A Nanobody on a Greasy Helical Surface of a PhiG Domain Protein

The target is a DAPG hydrolase PhiG domain-containing protein from a Gammaproteobacteria bacterium, and the sequence used here may be only one domain of it. The binder is a nanobody, a single antibody domain that reaches its target mainly through three loops, CDR1, CDR2 and CDR3. All structures and binding outcomes described here are computed; none has been measured. Residues are numbered sequentially along each chain.

Target sequence: MDLSKYKTPLSPLSASVTSSLSKEVVLMEFNDPSHSDEIVKLDILDGVYKDKKNSYFVKCTTLMQEVRPLMIDWWFAWHLPDSERYQLWHPLDHISSKLTQDRSNLNNDKERYIGINSYVEEYIGKKYSKLCISFLDPKEFGLGALDINTSTAICARVTDMETGVKIANLLHYVENNDIGSKMQSYFWLGNNLEHDNKLINSFLTYFSKIHFLKGLFINNKLAKDLLRHCYEEMNHLASFLPELYKDIGTSSNLDKSL

Starting nanobody: DVQLVESGGGLVQPGGSLRLSCAASGDLLSLPVVGWYRQAPGKQRELVATIDLLDTTDYADSVKGRFTISRDNAKNTVYLQMNSLRPEDTAVYYCNAIRANPRRLFDEYWGQGTLVTVSS

Co-folded model of the target and the binder:
């Protein structure tokens, strides 16, 4: 498959995005991902928020012209197994994307990525990371059934592969509108550091009480770099996804089968 | 680099007691959390007890009230006092410790284990 048509330079950020990136970190308490059904209804301004425990919440809004919510489900179903597809999304920051389980022969896009672990290499700012992105059923974030014609949600837990620590959660909540879709992206950094080994969980509890040590790994700079990365990747995705979907996605999409 | 050496295992009758020791090769104060795991034949390894530098302890439900974890920082040793022992406590007991690592959060260390057999 020749993807060279879609290998375009990273889309420039608008002045409004640059303004959002320059805002100071806001001190605010915020709910965890399990309350996402309430969170998506709030009018939260884009930016970086920090609670009293040095945990971070990042809000990023992207207006995606001509992108329908089902195209986002297709994108995650289609790109996850392939590093070249992952690099289309962010030509500078995305390095590799691999799966251990091939579901590419399933007909339902949500079934192709929900419940899957994706192993990625990427930069957030200058920080190189090896991550496991575990895609979760939206019910785990407290979201009810979504109408595939009007909305979708990408829900995930992020594990740092070097330590095995679950360091973050993310939500991309997508709703259609008159010109395409609005994507509201939410990131929780360090709000519930967790590991499968219980002794390591005891250490993380102890470590989190020492706020200055937590700041060596989870801090204002990382959260601001994540906000920029999210703006860059989602604006860039929107710039090519409608054409990509038209050219490739409709042959494998549920719409075609109906 | 930290080494952990367990001792104090052996054969004991039901209702008896044993005290396990975990000697650390380095400064115990550099190990924010230390715990005991056990593995019975054919079973998965399970956490038994934990202690941190603030002397906060936690126990598996199966041993709560019977086992006590403690530390002696001067001797660089963590202890597991096991009372009212039952046949189901028969296992290899492992010491496990976590050290803070400024580059990658933590390092994890394991001892070689000590066998506890509870039988008449």
């Amino acid at each position: 498959m020749d993807l060279s048509k879609y290998k375009t330079p990273l889309s420039p950020l608008s002045a409004s995005v640059t303004s959002s990136l320059s805002k100071e970190v806001v001190l605010m308490e915020f709910n965890d991902p399990s309350h996402s059904d309430e969170i998506v209804k709030l009018d939260i301004l884009d930016g970086v928020y920090k609670d009293k425990k040095n945990s971070y919440f990042v809000k990023c809004t992207t207006l995606m012209q001509e992108v329908r919510p089902l195209m986002i489900d297709w994108w995650f179903a289609w790109h996850l197994p392939d590093s070249e597809r992952y690099q289309l999304w962010h030509p500078l920051d995305h390095i590799s994307s691999k799966l251990t389980q091939d579901r590419s022969n399933l007909n339902n896009d949500k079934e192709r990525y929900i419940g899957i672990n994706s192993y990625v290499e990427e930069y957030i700012g200058k920080k190189y990371s090896k991550l496991c992105i575990s895609f979760l059923d939206p019910k785990e974030f407290g979201l009810g059934a979504l109408d595939i014609n009007t909305s979708t949600a990408i829900c995930a837990r992020v594990t740092d592969m070097e330590t095995g620590v679950k360091i973050a959660n993310l939500l991309h909540y997508v709703e259609n509108n008159d010109i395409g879709s609005k994507m509201q992206s939410y990131f929780w950094l360090g709000n519930n550091l967790e590991h499968d080994n219980k002794l390591i969980n005891s250490f993380l509890t102890y470590f989190s009480k020492i706020h200055f040590l937590k700041g060596l790994f989870i801090n204002n700079k990382l959260a601001k770099d994540l906000l920029r990365h999210c703006y860059e990747e989602m604006n860039h995705l929107a710039s090519f996804l409608p054409e990509l979907y038209k050219d490739i996605g409709t042959s494998s999409n549920l719409d075609k089968s109906l | 680099d930290v080494q952990l050496v367990e001792s104090g295992g052996g054969l004991v009758q039901p209702g008896g007691s044993l005290r396990l020791s975990c000697a650390a090769s380095g400064d115990l104060l550099s190990l924010p959390v230390v715990g005991w795991y056990r593995q019975a034949p054919g079973k998965q390894r399970e956490l038994v007890a934990t202690i941190d530098l603030l002397d906060t302890t936690d126990y598996a439900d199966s041993v709560k009230g019977r086992f006590t974890i403690s530390r002696d920082n001067a001797k660089n040793t963590v202890y597991l006092q096991m009372n009212s022992l039952r046949p189901e406590d028969t296992a290899v007991y492992y010491c496990n410790a976590i050290r803070a690592n400024p580059r990658r959060l933590f390092d994890e260390y394991w001892g070689q284990g000590t066998l506890v057999t509870v039988s008449s």

In the model, the starting nanobody sits on a largely hydrophobic surface built from target helices, with Leu199, Phe203, Tyr206, Phe207 and Phe217 prominent and a few loop and strand residues at the edge. From CDR1, Pro32 lies against Phe203 and Tyr206, while Val33 meets Leu199, Ser202 and Phe203. From CDR2, Leu53 and Leu54 both rest on Tyr206. CDR3 supplies the most: Ile98 touches Leu199, Ile200 and Phe203; Ala100 touches Phe203; Leu105 reaches Phe207 and Phe217; and Phe106 meets Thr163, Val165, Ile200 and Phe203. Polar contacts are few. The binder's Tyr37 and Glu108 each hydrogen-bond to the target's Asn197, and Tyr37 also bonds to the backbone of Leu199.

The first variant carries N96P, at the start of CDR3. N96P may render the binder, relative to the parent, more potent at binding the target, and this is the predicted ranking on which it becomes the new parent. Asn96 lies against the target's Leu199, and Pro96 keeps that contact, while the binder's Thr50 loses its own contact with Leu199. A plausible reason for the gain is that proline places a less polar surface than asparagine beside a leucine.

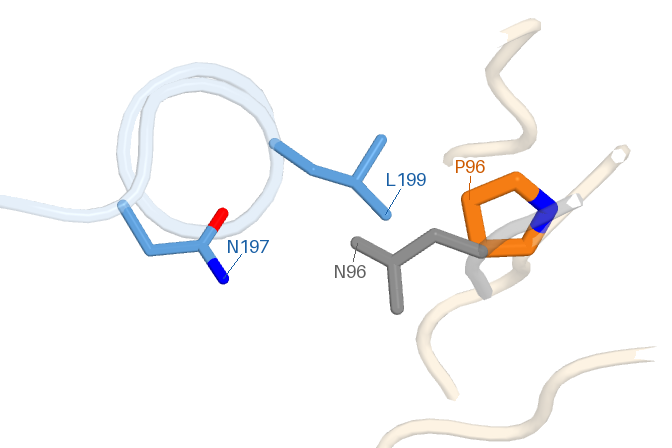
N96P in close-up, with the old side chain gray, the new one orange, and the target's Asn197 and Leu199 blue. The close-ups each come from a single predicted structure, whose polar contacts are dashed; the description keeps to bonds found in a majority of the models.

The next variant combines T56V in CDR2 with L105N in CDR3. For the T56V, L105N variant, binding to the target probably deteriorates, and by a large margin, so the parent stays. In the parent, Thr56 only grazes the target's Lys209, whereas Leu105 is well placed against Phe207 and Phe217. The model finds no reliable placement for the variant, so its new contacts cannot be read. Asparagine's polar amide is a poor match for two phenylalanines, which may contribute, but the pair does not show how the loss divides.

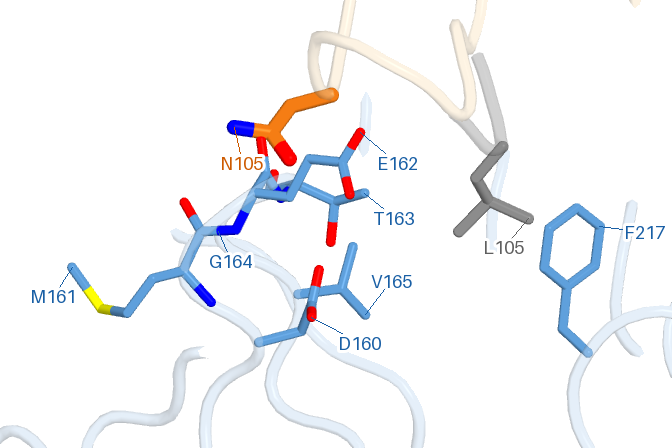
L105N, with the variant laid onto the earlier design's pose, near the target's Glu162, Thr163, Val165 and Phe217.

Two CDR3 mutations come next, I98F and R103N. The model suggests that I98F with R103N leaves affinity for the target far lower than before, and the parent is kept. Ile98 sits against Leu199 and Phe203, while Arg103 makes only marginal contact with Phe217. Again no dependable pose emerges. Phenylalanine is as hydrophobic as the site but bulkier than isoleucine, so crowding at position 98 is a possible cause; R103N cannot be excluded.

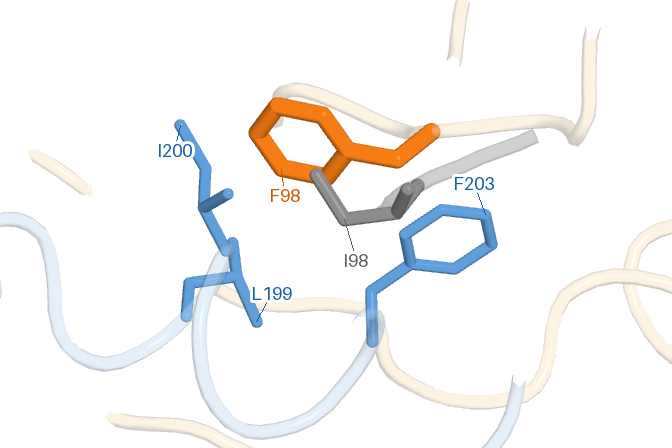
I98F in close-up, with the target's Leu199, Ile200 and Phe203.

A single mutation, E108Q, follows near the end of CDR3. Once E108Q is in the sequence, affinity is predicted to be unchanged, and the parent is retained. Glu108 hydrogen-bonds to the target's Asn197; Gln108 stays nearby but makes only slight contact with Asn197, Leu199 and Ile200. The swap removes a negative charge and keeps a polar side chain of similar size. Since the hydrogen bond disappears without a predicted penalty, it probably contributes little here.

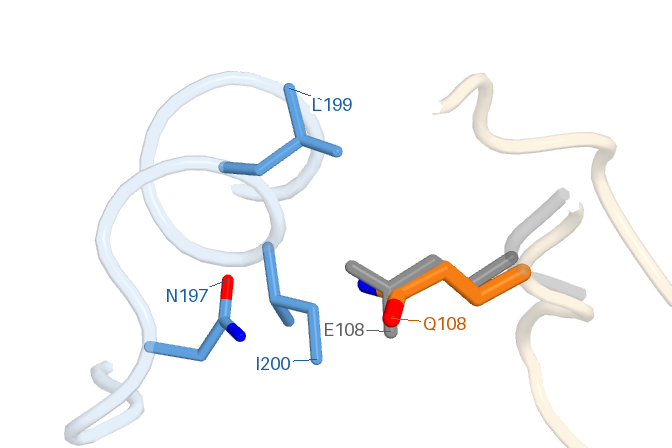
E108Q in close-up, beside the target's Asn197, Leu199 and Ile200.

The next variant pairs A97L with L105I, both in CDR3. Probably, A97L with L105I leaves the binder binding the target less tightly, so it is not carried forward. Ala97 barely meets Leu199, and Leu97 finds no lasting contact at all. Ile105 keeps Phe207 and Phe217 and adds Val165. Elsewhere, Thr50 gains Leu199, but Tyr37 loses its hydrogen bond to the backbone of Leu199 and Leu54 loses Tyr206. Those losses may outweigh the gains, though the contacts do not say which mutation causes them.

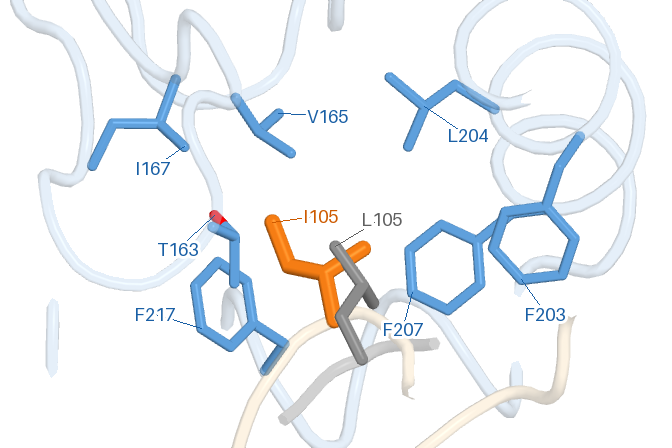
L105I in close-up, with the target's Val165, Phe203, Phe207 and Phe217 among the residues drawn.

Position 105 is then changed alone, by L105S. Against the parent, L105S likely loses on binding, and the parent remains. Leu105 fills space against Phe207 and Phe217; Ser105 gives up both and only brushes Glu162 and Thr163. The binding pose also shifts. Leu54 and Thr56 now reach Lys209, the latter through a hydrogen bond, but Arg104 comes near Lys127, another positive charge. Val33 loses Leu199, and Tyr37 loses its hydrogen bond to Asn197. The likeliest reason for the decline is that a small, polar serine cannot replace leucine's hydrophobic contact.

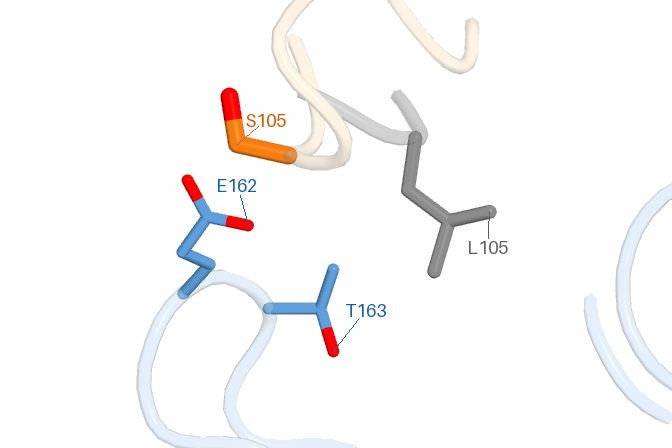
L105S, with the old binder laid onto the new pose, near the target's Glu162 and Thr163.

The next variant joins P32W in CDR1 to A100L in CDR3. P32W with A100L may render the binder, relative to the parent, more potent at binding the target, and by this prediction the pair becomes the new parent. Pro32 touches Phe203 and Tyr206; Trp32 keeps both and extends to Phe207, Ile210 and Leu213. Ala100 touches Phe203, while Leu100 turns to Phe207. Leu105 also gains Phe203. In exchange, Tyr37 loses its hydrogen bond to the backbone of Leu199, Asp52 loses Tyr206 and Phe106 loses Val165. The larger hydrophobic side chains probably account for the gain by covering more of the greasy surface, but their separate shares are unknown.

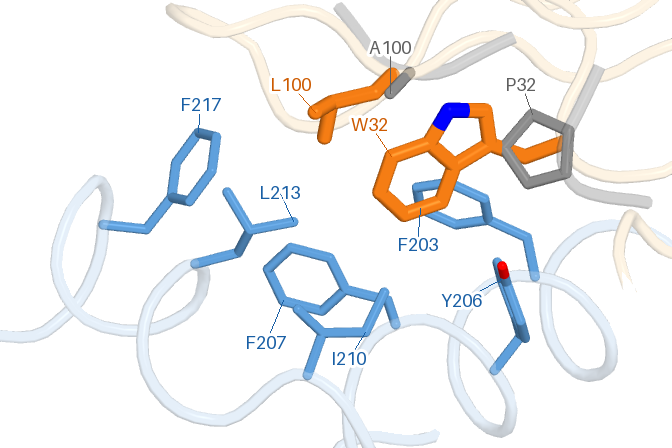
P32W and A100L in close-up, with the target's Phe203, Tyr206, Phe207, Ile210 and Leu213 among the residues drawn.

E108Q now returns in this parent, together with R103E. For the R103E, E108Q variant, binding to the target probably persists unchanged, and the parent stays. Arg103 makes slight contact with Phe217, and so does Glu103, despite the reversal of charge. Glu108 and Gln108 both lie at the margin of Asn197, Leu199 and Ile200. Side chains so lightly engaged probably have little influence on binding.

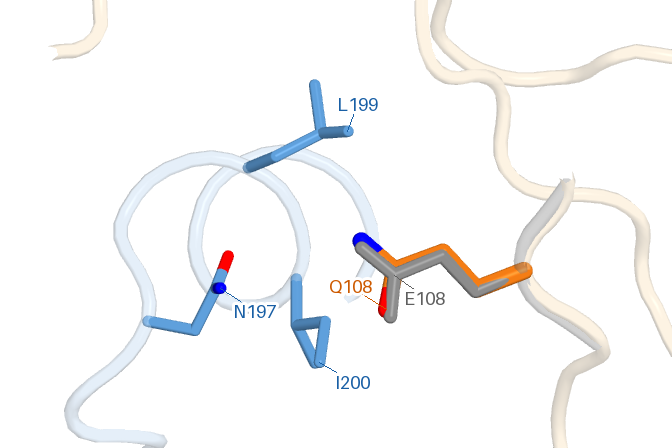
E108Q in close-up in the newer parent, beside the target's Asn197, Leu199 and Ile200.

The next two mutations are V33L in CDR1 and I98Y in CDR3. The model suggests that V33L with I98Y leaves affinity for the target far lower than before, and neither is kept. Val33 lies against Leu199, Ser202 and Phe203, and Ile98 against Leu199 and Phe203, so both changes enlarge side chains that already touch the target. No trustworthy pose is found for the variant. Excess bulk is a reasonable suspicion, but the pair cannot show which position suffers.

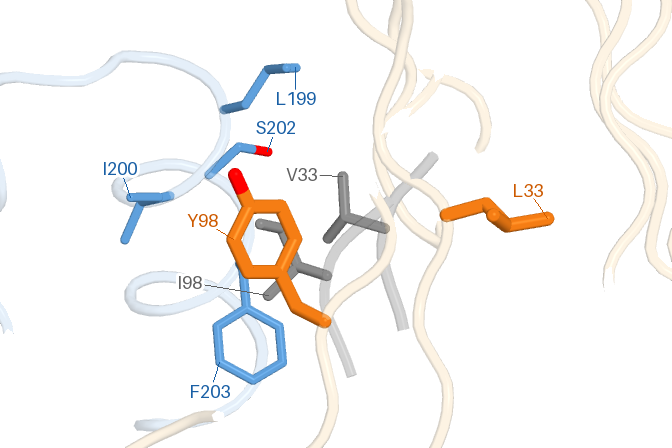
V33L and I98Y in close-up, with the target's Leu199, Ile200, Ser202 and Phe203.

Tryptophan is then introduced at two places, by D52W in CDR2 and I98W in CDR3. Once D52W and I98W are in the sequence, affinity is predicted to be much lower, and the parent is retained. Asp52 only skims Tyr206, while Ile98 is in firm contact with Leu199 and Phe203. The variant has no pose secure enough to interpret. A third aromatic residue at position 98 again coincides with a large predicted loss, which fits a site too small for a ring, although each of the three has arrived with a companion mutation.

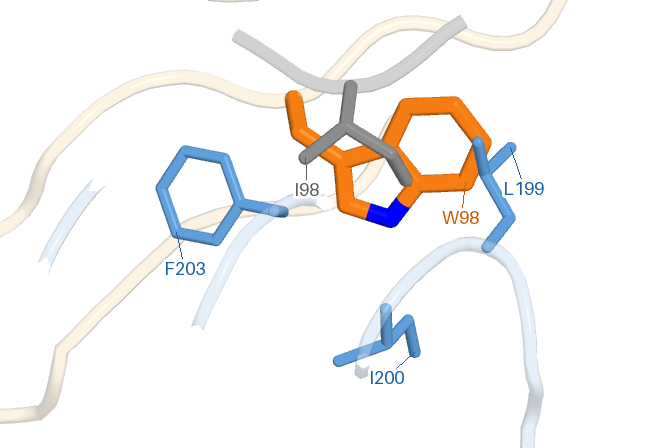
I98W in close-up, with the target's Leu199, Ile200 and Phe203.

The next variant carries A97V and L100I, both in CDR3. Probably, A97V with L100I leaves the binder binding the target far less tightly, and the parent stands. Val97 makes no steady contact. Leu100 meets Phe207, whereas Ile100 meets Phe203 and Leu213. Ile98 gains Ile200, and Leu105 and Phe106 both gain Val165, but Trp32 loses Phe207 and Leu105 loses Phe203. This contact pattern does not explain so large a decline.

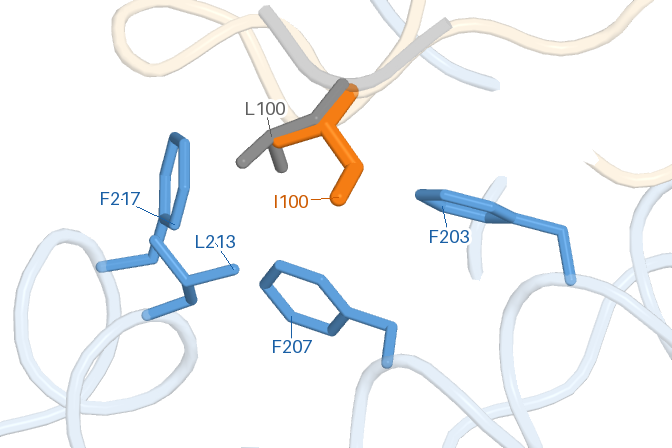
L100I in close-up, with the target's Phe203, Phe207, Leu213 and Phe217.

A single CDR2 mutation follows, L54F. Against the parent, L54F likely loses on binding, so the leucine stays. Leu54 rests on the target's Tyr206, while Phe54 keeps no stable contact. Although phenylalanine is also hydrophobic, its larger, flatter side chain apparently does not settle here, and the lost contact may explain the decline.

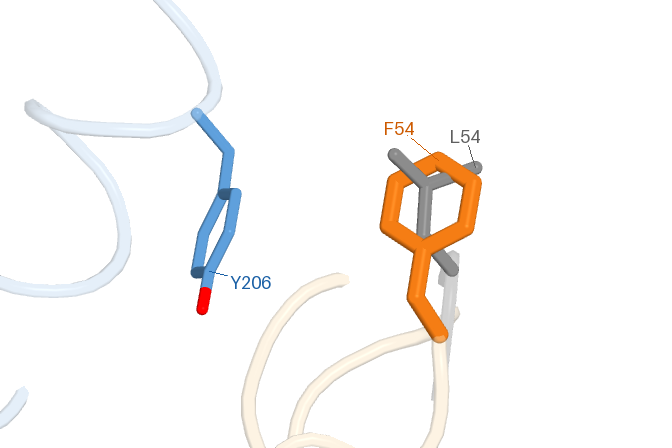
L54F in close-up, beside the target's Tyr206.

Position 100 is revisited with L100F, accompanied by E108Q. L100F with E108Q may render the binder, relative to the parent, more potent at binding the target, and this predicted improvement makes the pair the new parent. Leu100 touches Phe207 alone; Phe100 reaches Phe203, Phe207, Leu213, Leu216 and Phe217. Position 108 stays at the margin with either residue. Because E108Q alone is neutral in an earlier parent, the gain more likely comes from the broad hydrophobic contact of Phe100, though L100F is not tested by itself.

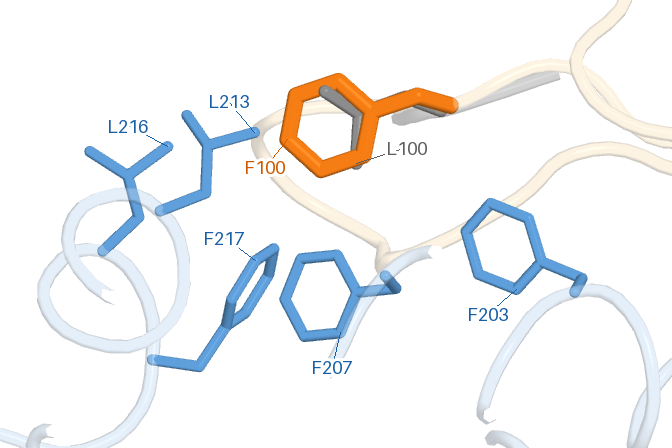
L100F in close-up, with the target's Phe203, Phe207, Leu213, Leu216 and Phe217.

The last variant combines V34I in CDR1 with F100D in CDR3. For the V34I, F100D variant, binding to the target probably deteriorates severely, and the parent is kept. Val34 barely meets Leu199, while Phe100 touches five hydrophobic target residues. No credible pose remains for the variant. Placing a negative charge among such residues is a likely contributor, although V34I is not separated from it.

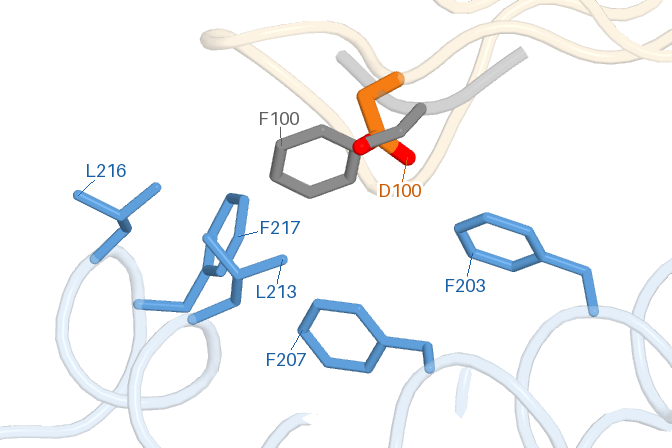
F100D, with the variant laid onto the earlier design's pose, near the target's Phe203, Phe207, Leu213, Leu216 and Phe217.

The best design overall is therefore the parent of that last variant, carrying P32W, N96P, A100F and E108Q relative to the start. It is predicted to bind far better than the starting nanobody.

Final nanobody: DVQLVESGGGLVQPGGSLRLSCAASGDLLSLWVVGWYRQAPGKQRELVATIDLLDTTDYADSVKGRFTISRDNAKNTVYLQMNSLRPEDTAVYYCPAIRFNPRRLFDQYWGQGTLVTVSS

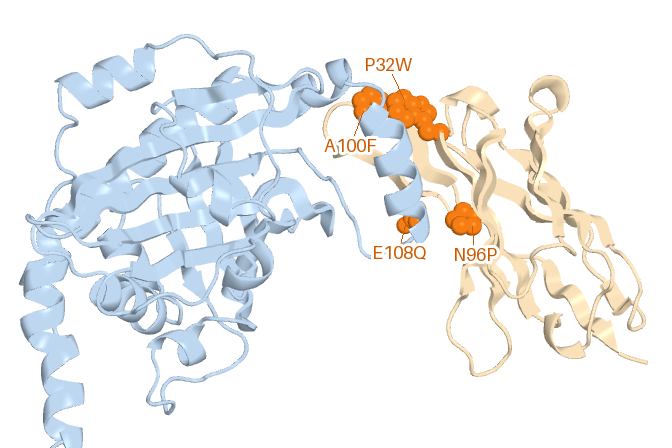
The whole final complex, with the target pale blue, the binder pale orange, and the side chains that differ from the start shown as orange spheres.

What this target wants from a binder, as far as the predictions go, is a broad hydrophobic face fitted to its helices. Position 100 favors a large aromatic: phenylalanine spans Phe203, Phe207, Leu213, Leu216 and Phe217, whereas aspartate accompanies a severe loss. Isoleucine there also does poorly, though alongside A97V. Tryptophan at 32 appears useful for its wide reach, but its gain is shared with A100L. Position 105 favors leucine, which bridges Phe203, Phe207 and Phe217; serine alone weakens predicted binding, and asparagine and isoleucine do so in company. Position 98 is best left as isoleucine, since phenylalanine, tyrosine and tryptophan all coincide with large losses, each in a pair. Leucine at 54 suits Tyr206 better than phenylalanine does, and proline at 96 is favored beside Leu199. Position 108 tolerates either glutamate or glutamine. The predictions thus favor adding hydrophobic bulk where it gains contacts, as at 100, and avoiding both polar side chains in the greasy center and extra bulk where a smaller residue already fits.